An arginine on a surface loop of the target, a phosphoesterase from Bacillota, offers a binder both a positive charge to pair with and a long side chain to lie against. Nearby are an exposed strand and a helix bearing a tryptophan. The binder is a 94-residue minibinder. All structures and binding outcomes here are computed, not measured.

Target sequence: MRIGITGDTHGSAQAIRRILQQTPPIELWLHTGDYAADANRLHDATGIKTVRVRGNCDLLDDGSKFDEYLEIEGYKIWLTHGHRYIERNVQADLGYWAKQLGQDIVVFGHTHVPMAEYYAETLLVNPGSPSRPRGGSEPCFAVLTLQAGQTPQVEFFKV

Starting binder: MRIRYVKPAYDNPALLRHLVRVLVRELEGIQPSQIRRYARAFVRQRVRSGYTLEEALEIARQLRRLARGYPEVRAMAEEAEREARRLIRRRRRR

Here is the predicted structure of the unmutated complex.
């Protein structure tokens, strides 16, 4: 299953249009929040199922949860913006909570910096930001490819 | 497409204590009308996650106990208790 991942879109309709111009075929969108409502543009444009969470800028968005817990192709995926869990160190804090929650993959945002790396046995995935990149990163999004019995693969796409 | 949504454990003590710390930050200085909106959303999100109303009520009660000394979090938890009780009463009339 190919899963499109974006977040920290911050109300940019142009960023969403650029994502849709660059994306390979996907079966699911994950949106990490800021703003959770931007996920509506992905769904409206593609008809593809979209799962979203609230970021730190989405405190009063009552249409979305702060966390989603999914199982896809045998992988336990924790979708979270990350702002509720990151205190001192992104990798260590998310790795700790992923272990506490029994999760294989954390899909998160907040930092606006792309990441695809393991902390212990947990895969940490941040799509970066397509509109407000930080840390010298380029505007981008990610595609996560999952298949049962195979190592997860993450690919970044510039926008 | 086979996506399974998982119900998180509602009684994990470490997670509940962490949530209180998060809520202290998120609700600091929040207006009373926004506390009620937040609390109602809190309950509905638990139900959408597969919790019973009784479980949502118990989560709110635990948060209220753990929030001693944090007025905004305690007020949110109290509003969440009221909302959960209201929904339980409505269900029993049907």
């Amino acid at each position: 299953m190919r899963i499109g991942i974006t977040g920290d879109t911050h109300g940019s309709a142009q960023a969403i249009r650029r994502i849709l111009q660059q994306t390979p075929p996907i079966e699911l969108w994950l949106h990490t929040g800021d703003y959770a409502a931007d996920a509506n543009r992905l769904h409206d444009a593609t008809g593809i199922k979209t799962v979203r969470v609230r970021g730190n800028c989405d405190l009063l968005d009552d249409g979305s949860k702060f966390d989603e817990y999914l199982e896809i192709e045998g992988y336990k995926i924790w979708l979270t913006h990350g702002h509720r869990y990151i205190e001192r160190n992104v990798q260590a804090d998310l790795g700790y909570w992923a272990k506490q929650l029994g999760q294989d993959i954390v899909v998160f945002g907040h930092t606006h910096v792309p990441m695809a790396e393991y902390y212990a046995e947990t895969l940490l995935v941040n799509p970066g930001s397509p509109s407000r990149p930080r840390g010298g990163s380029e505007p981008c999004f990610a595609v996560l490819t999952l298949q049962a019995g195979q190592t997860p693969q993450v690919e970044f796409f510039k926008v | 497409m086979r996506i399974r949504y998982v119900k998180p454990a509602y009684d994990n003590p470490a997670l509940l204590r962490h949530l209180v710390r998060v809520l202290v930050r998120e609700l600091e200085g929040i207006q009373p009308s926004q506390i009620r909106r937040y609390a109602r959303a809190f309950v509905r999100q638990r139900v959408r996650s597969g919790y019973t109303l009784e479980e949502a009520l118990e989560i709110a009660r635990q948060l209220r106990r753990l929030a001693r000394g944090y007025p905004e979090v305690r007020a949110m938890a109290e509003e969440a208790e009221r909302e959960a009780r209201r929904l339980i009463r409505r269900r029993r009339r049907r």

At the start, the binder's N-terminal loop runs along target strand residues E68 to E71. Its first helix meets that arginine, R84, and the tryptophan, W97, while its second follows the target loop from L59 to K65. Each candidate edits the incumbent, the best design so far.

## Candidate 1: E26V and R37I

When you put E26V and R37I into the binder, predicted affinity falls sharply. In the incumbent, first-helix E26 forms a salt bridge with target R84 and rests against target L59, while second-helix R37 hydrogen-bonds to the backbone of target L60. Neither hydrophobic replacement can make those polar bonds, a plausible cause, but the candidate has no reliable pose to inspect. Both edits are dropped.

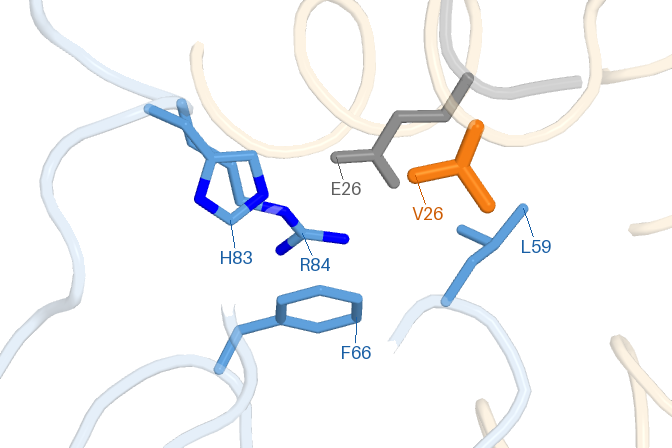
E26V overlaid on the earlier pose, with the old side chain gray, the new one orange, and target L59, F66, H83 and R84 blue. In every panel, a dashed line is a polar contact in that particular model; the description keeps to bonds found in a majority of the models.

## Candidate 2: A14R

Predicted consequence of A14R: strengthened binding. The first-helix alanine only grazes target W97, whereas arginine also brushes target Y96 and Q100. Its reach and flat charged tip may suit this aromatic patch, though such light contacts explain little. A14R is kept.

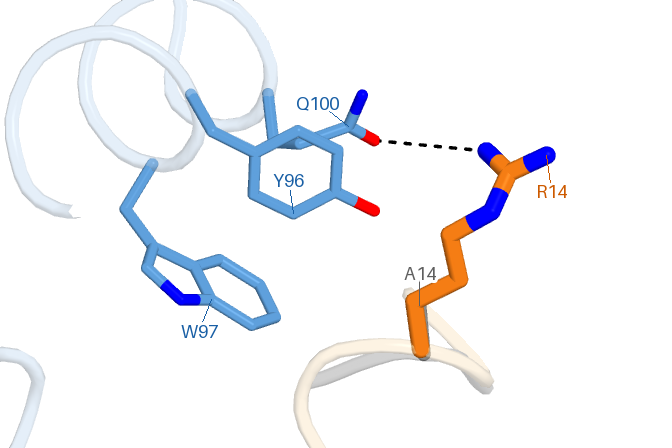
A14R beside target Y96, W97 and Q100.

## Candidate 3: L15R and L19F

The computed annotation for L15R with L19F is strongly affinity-reducing. In the first helix, L15 sits against target W97, but arginine only skims that ring and target Y69 and L101. Binder position 19 trades a faint contact with target R84 for one with Y85. Losing hydrophobic packing may be the cost, although the edits are not separated. Neither is kept.

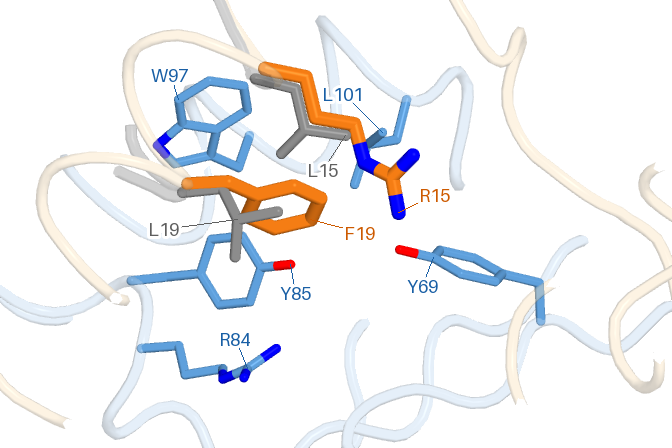
L15R and L19F among target Y69, R84, Y85, W97 and L101.

## Candidate 4: N12T and E26Y

Engineered into the incumbent, N12T and E26Y greatly loosen predicted binding. Binder loop residue N12 hardly reaches target Q100, whereas binder E26 pairs with target R84. A bulky, neutral tyrosine cannot supply that charge, making it the likelier culprit, but the candidate cannot be placed with confidence. The incumbent stays.

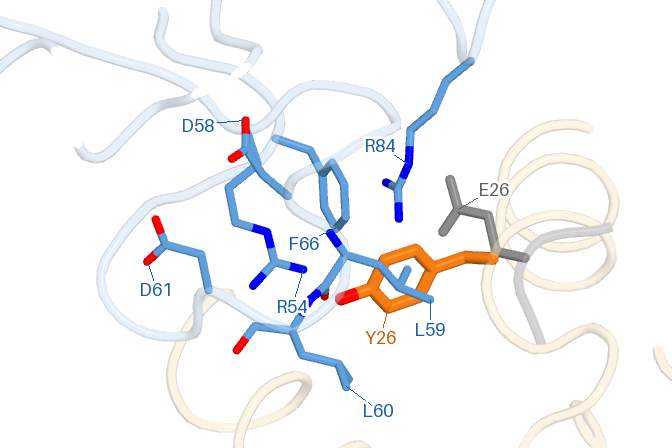
E26Y overlaid on the earlier pose, near target L59, F66 and R84.

## Candidate 5: A9P

Swapped into the incumbent, A9P boosts modelled binding. This loop alanine has no lasting target contact, while proline lies against target Y69. Binder R37 also gains packing with target L60. Proline probably helps by presenting a nonpolar ring and stiffening the loop. The edit carries forward.

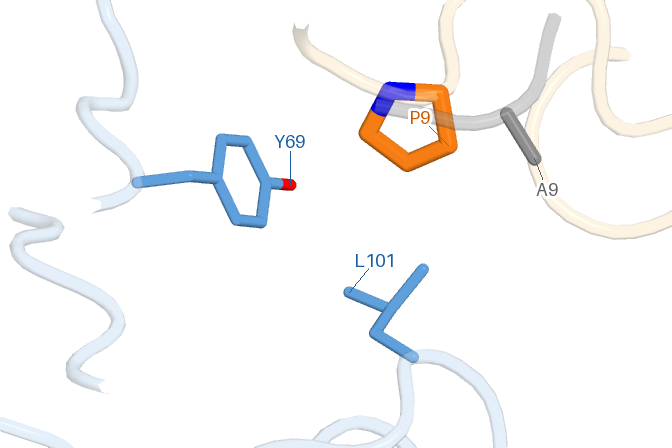
A9P with target Y69 and L101.

## Candidate 6: V6Y and R25D

When you introduce V6Y and R25D, expected affinity drops steeply. Tyrosine keeps the binder loop's backbone hydrogen bond to target Y69 and adds contacts with target E71, K76 and Q103, but binder P9 loses its packing on Y69. In the first helix, aspartate gives up R25's light contacts with target H83, R84 and E87. Loop crowding or repulsion from target E87 could outweigh the additions. Both edits are discarded.

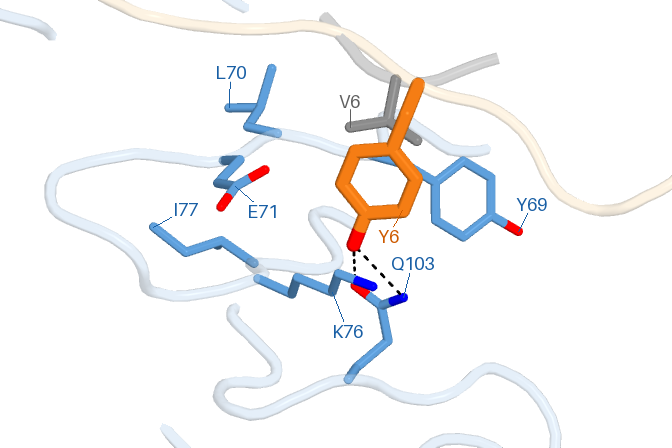
V6Y near target Y69, L70, E71, K76 and Q103.

## Candidate 7: R2L and V22W

The predicted consequence of R2L with V22W is much weaker binding. Binder loop residue R2 forms salt bridges with target E27 and E73, and first-helix V22 leans on target R84. Leucine removes the charge, and tryptophan may be too large for its space. With no trustworthy pose, the cause remains open. The incumbent stands.

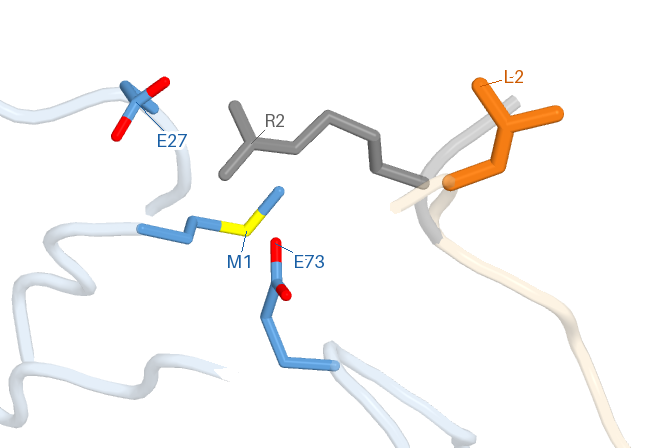
R2L with target M1, E27 and E73.

## Candidate 8: Y5R and Q45E

Computed annotation for Y5R with Q45E: affinity-enhancing. In the binder loop, arginine gives up tyrosine's packing on target K49 and V51, keeps target L70, and forms a salt bridge with target E68. In the second helix, glutamate stays against target K65, while the hydrogen bond moves from the backbone of target S64 to that of F66. Better charge matching may contribute at either site. Both edits are kept and share the credit.

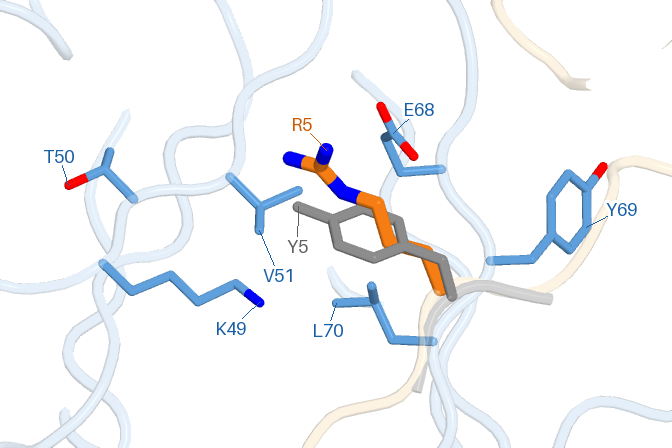
Y5R beside target K49, V51, E68 and L70.

## Candidate 9: I3V

Engineered into the incumbent, I3V roughly preserves predicted binding. The shorter loop residue still nestles against target M1, L28 and I72, though it loses target K49. This hydrophobic patch seems to accept either branched side chain. With no clear gain, the binder retains I3.

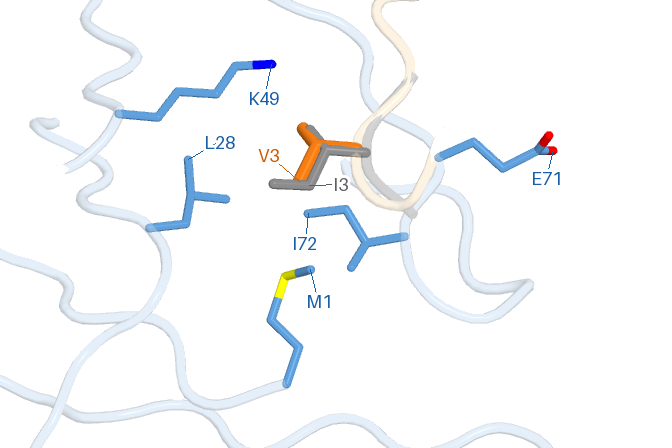
I3V among target M1, L28, K49 and I72.

## Candidate 10: L15Y

Swapped into the incumbent, L15Y impairs modelled binding. Leucine touches both target Y85 and W97, but tyrosine keeps only Y85. Binder R2 also loses its salt bridges, while binder P9 gains target L101. The larger ring may fit poorly in this arrangement, and the edit is set aside.

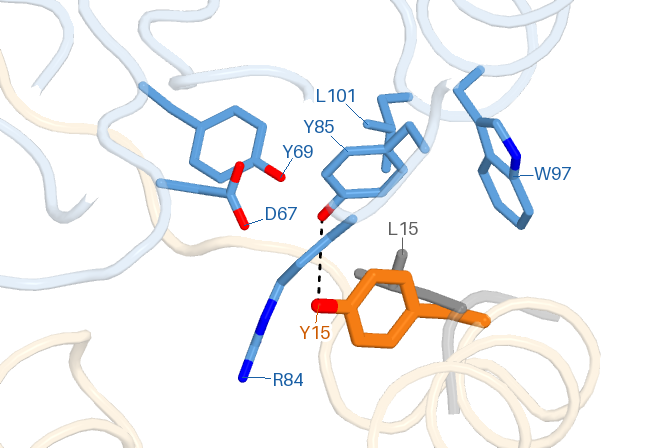
L15Y near target Y69, Y85, W97 and L101.

## Candidate 11: R2H and E26L

When you put R2H and E26L into the binder, predicted affinity plunges. The edits remove the charged partners of target E27 and E73 and of target R84, respectively, and no dependable pose emerges. Every replacement of binder E26 so far accompanies a large loss, suggesting its salt bridge matters, though it never changes alone. Neither edit is kept.

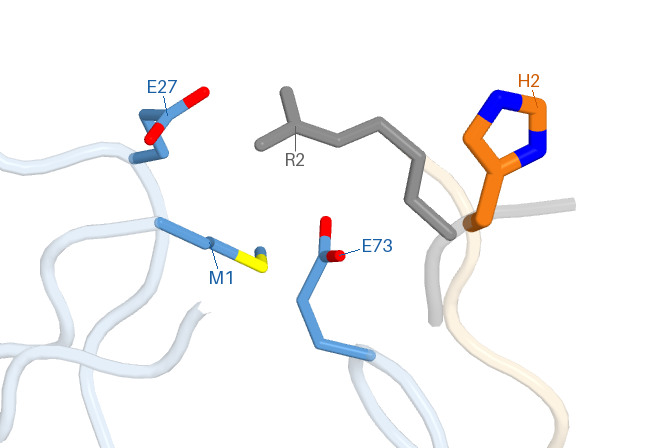
R2H with target M1, E27 and E73.

## Candidate 12: P9A and E45N

Expected consequence of P9A with E45N: greatly weakened binding. Alanine surrenders proline's contact with target Y69, reversing an earlier gain. Asparagine remains beside target K65 but lacks a complementary charge, and it hydrogen-bonds to the backbone of target S64 instead of F66. Both edits may contribute, and the incumbent remains.

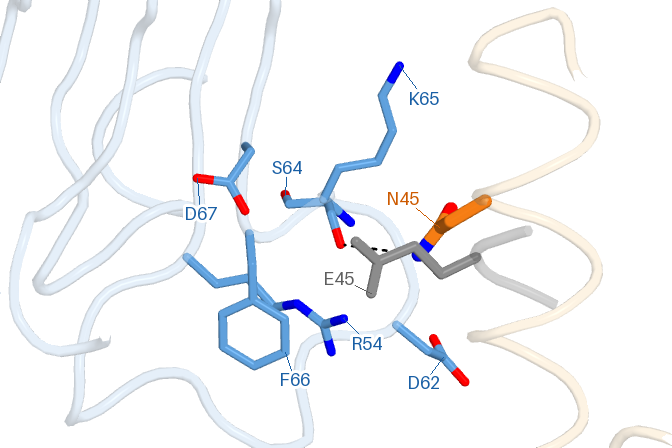
E45N beside target S64, K65 and F66.

## Candidate 13: R4L and R25F

The computed annotation for R4L with R25F is about affinity-neutral. The pose shifts: the loop leucine lacks arginine's salt bridge to target E71, moves its backbone hydrogen bond to target Y69, and packs more broadly along the strand. Binder F25 finds no steady partner. New packing by binder M1 on target L28, V51 and L70 may offset the lost salt bridges, including those of binder R2. The edits are not adopted.

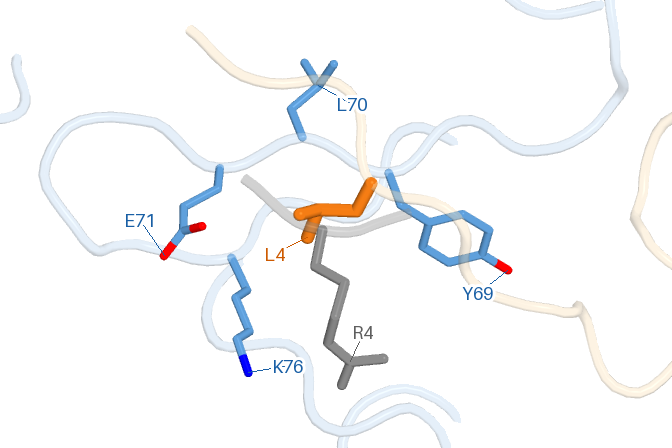
R4L with target Y69, L70, E71 and K76, the old binder overlaid on the new pose.

## Candidate 14: L15Y and S49N

Engineered into the incumbent, L15Y and S49N tighten predicted binding. The binder shifts, and its Y15 now lies against both target Y85 and W97. Second-helix N49 loses serine's hydrogen bond to target K65 and only brushes it and target D67. Binder M1 gains packing on target M1, L28 and K49 as binder R2 leaves target E27 and E73.

Because L15Y alone fares worse in the same incumbent, S49N makes the difference here, perhaps by freeing a pose that accommodates tyrosine. Its effect alone is untested. Both edits are kept.

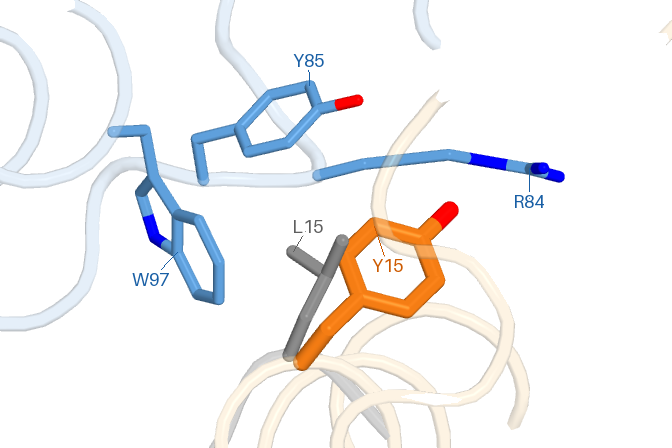
L15Y with target R84, Y85 and W97, the old binder overlaid on the new pose.

## Candidate 15: Y10L

Swapped into the incumbent, Y10L impairs predicted binding. The loop tyrosine hydrogen-bonds to target D67; leucine cannot, and settles against target Y69. The pose shifts again, and binder M1 loses target L28, L70 and I72. The hydrogen bond may help hold the loop's alignment, and Y10 stays.

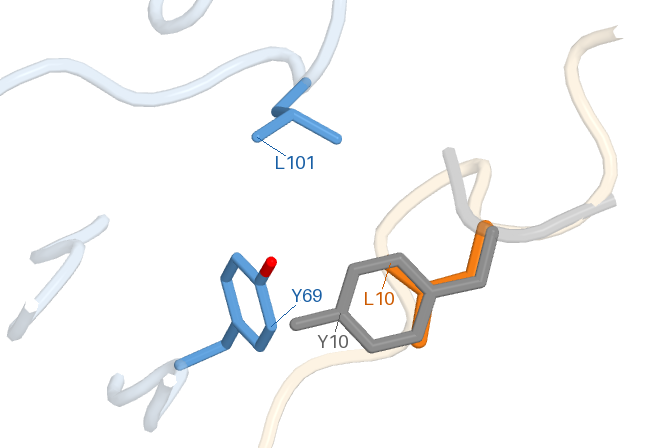
Y10L with target Y69 and L101, the old binder overlaid on the new pose.

## What this target wants

The best design is candidate 14, which carries Y5R, A9P, A14R, L15Y, Q45E and S49N and is predicted to bind far better than the start.

Final binder: MRIRRVKPPYDNPRYLRHLVRVLVRELEGIQPSQIRRYARAFVRERVRNGYTLEEALEIARQLRRLARGYPEVRAMAEEAEREARRLIRRRRRR

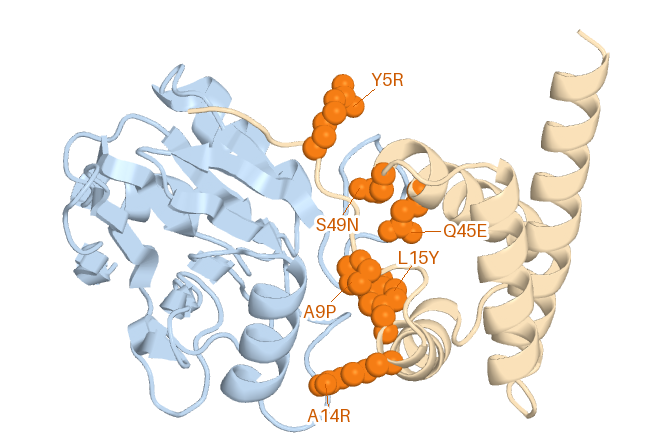
The final complex, with the target pale blue, the binder pale orange, and side chains that differ from the start as orange spheres.

Along the target strand, the predictions favor an extended binder loop whose R2 and R4 pair backbone to backbone with target E71 and Y69. They also favor hydrophobic binder residues at positions 1 and 3, proline at 9, now against target Y85, W97 and L101, and a hydrogen-bonding tyrosine at 10.

In the first helix, they favor arginine at 14, which ends up on target Y96 and W97 with salt bridges to target E87 and D93. Binder position 15 does best when it reaches both target Y85 and W97, as leucine does, or tyrosine alongside N49. Target R84 is met by the binder's acidic E26 and E45, with packing from binder H18, L19 and V22.

The predictions argue against removing the binder's P9 or Y10. On the less certain evidence of paired edits, they also disfavor neutralizing its acids at 26 and 45, placing a positive charge at 15, or putting bulky aromatics at 6 and 22.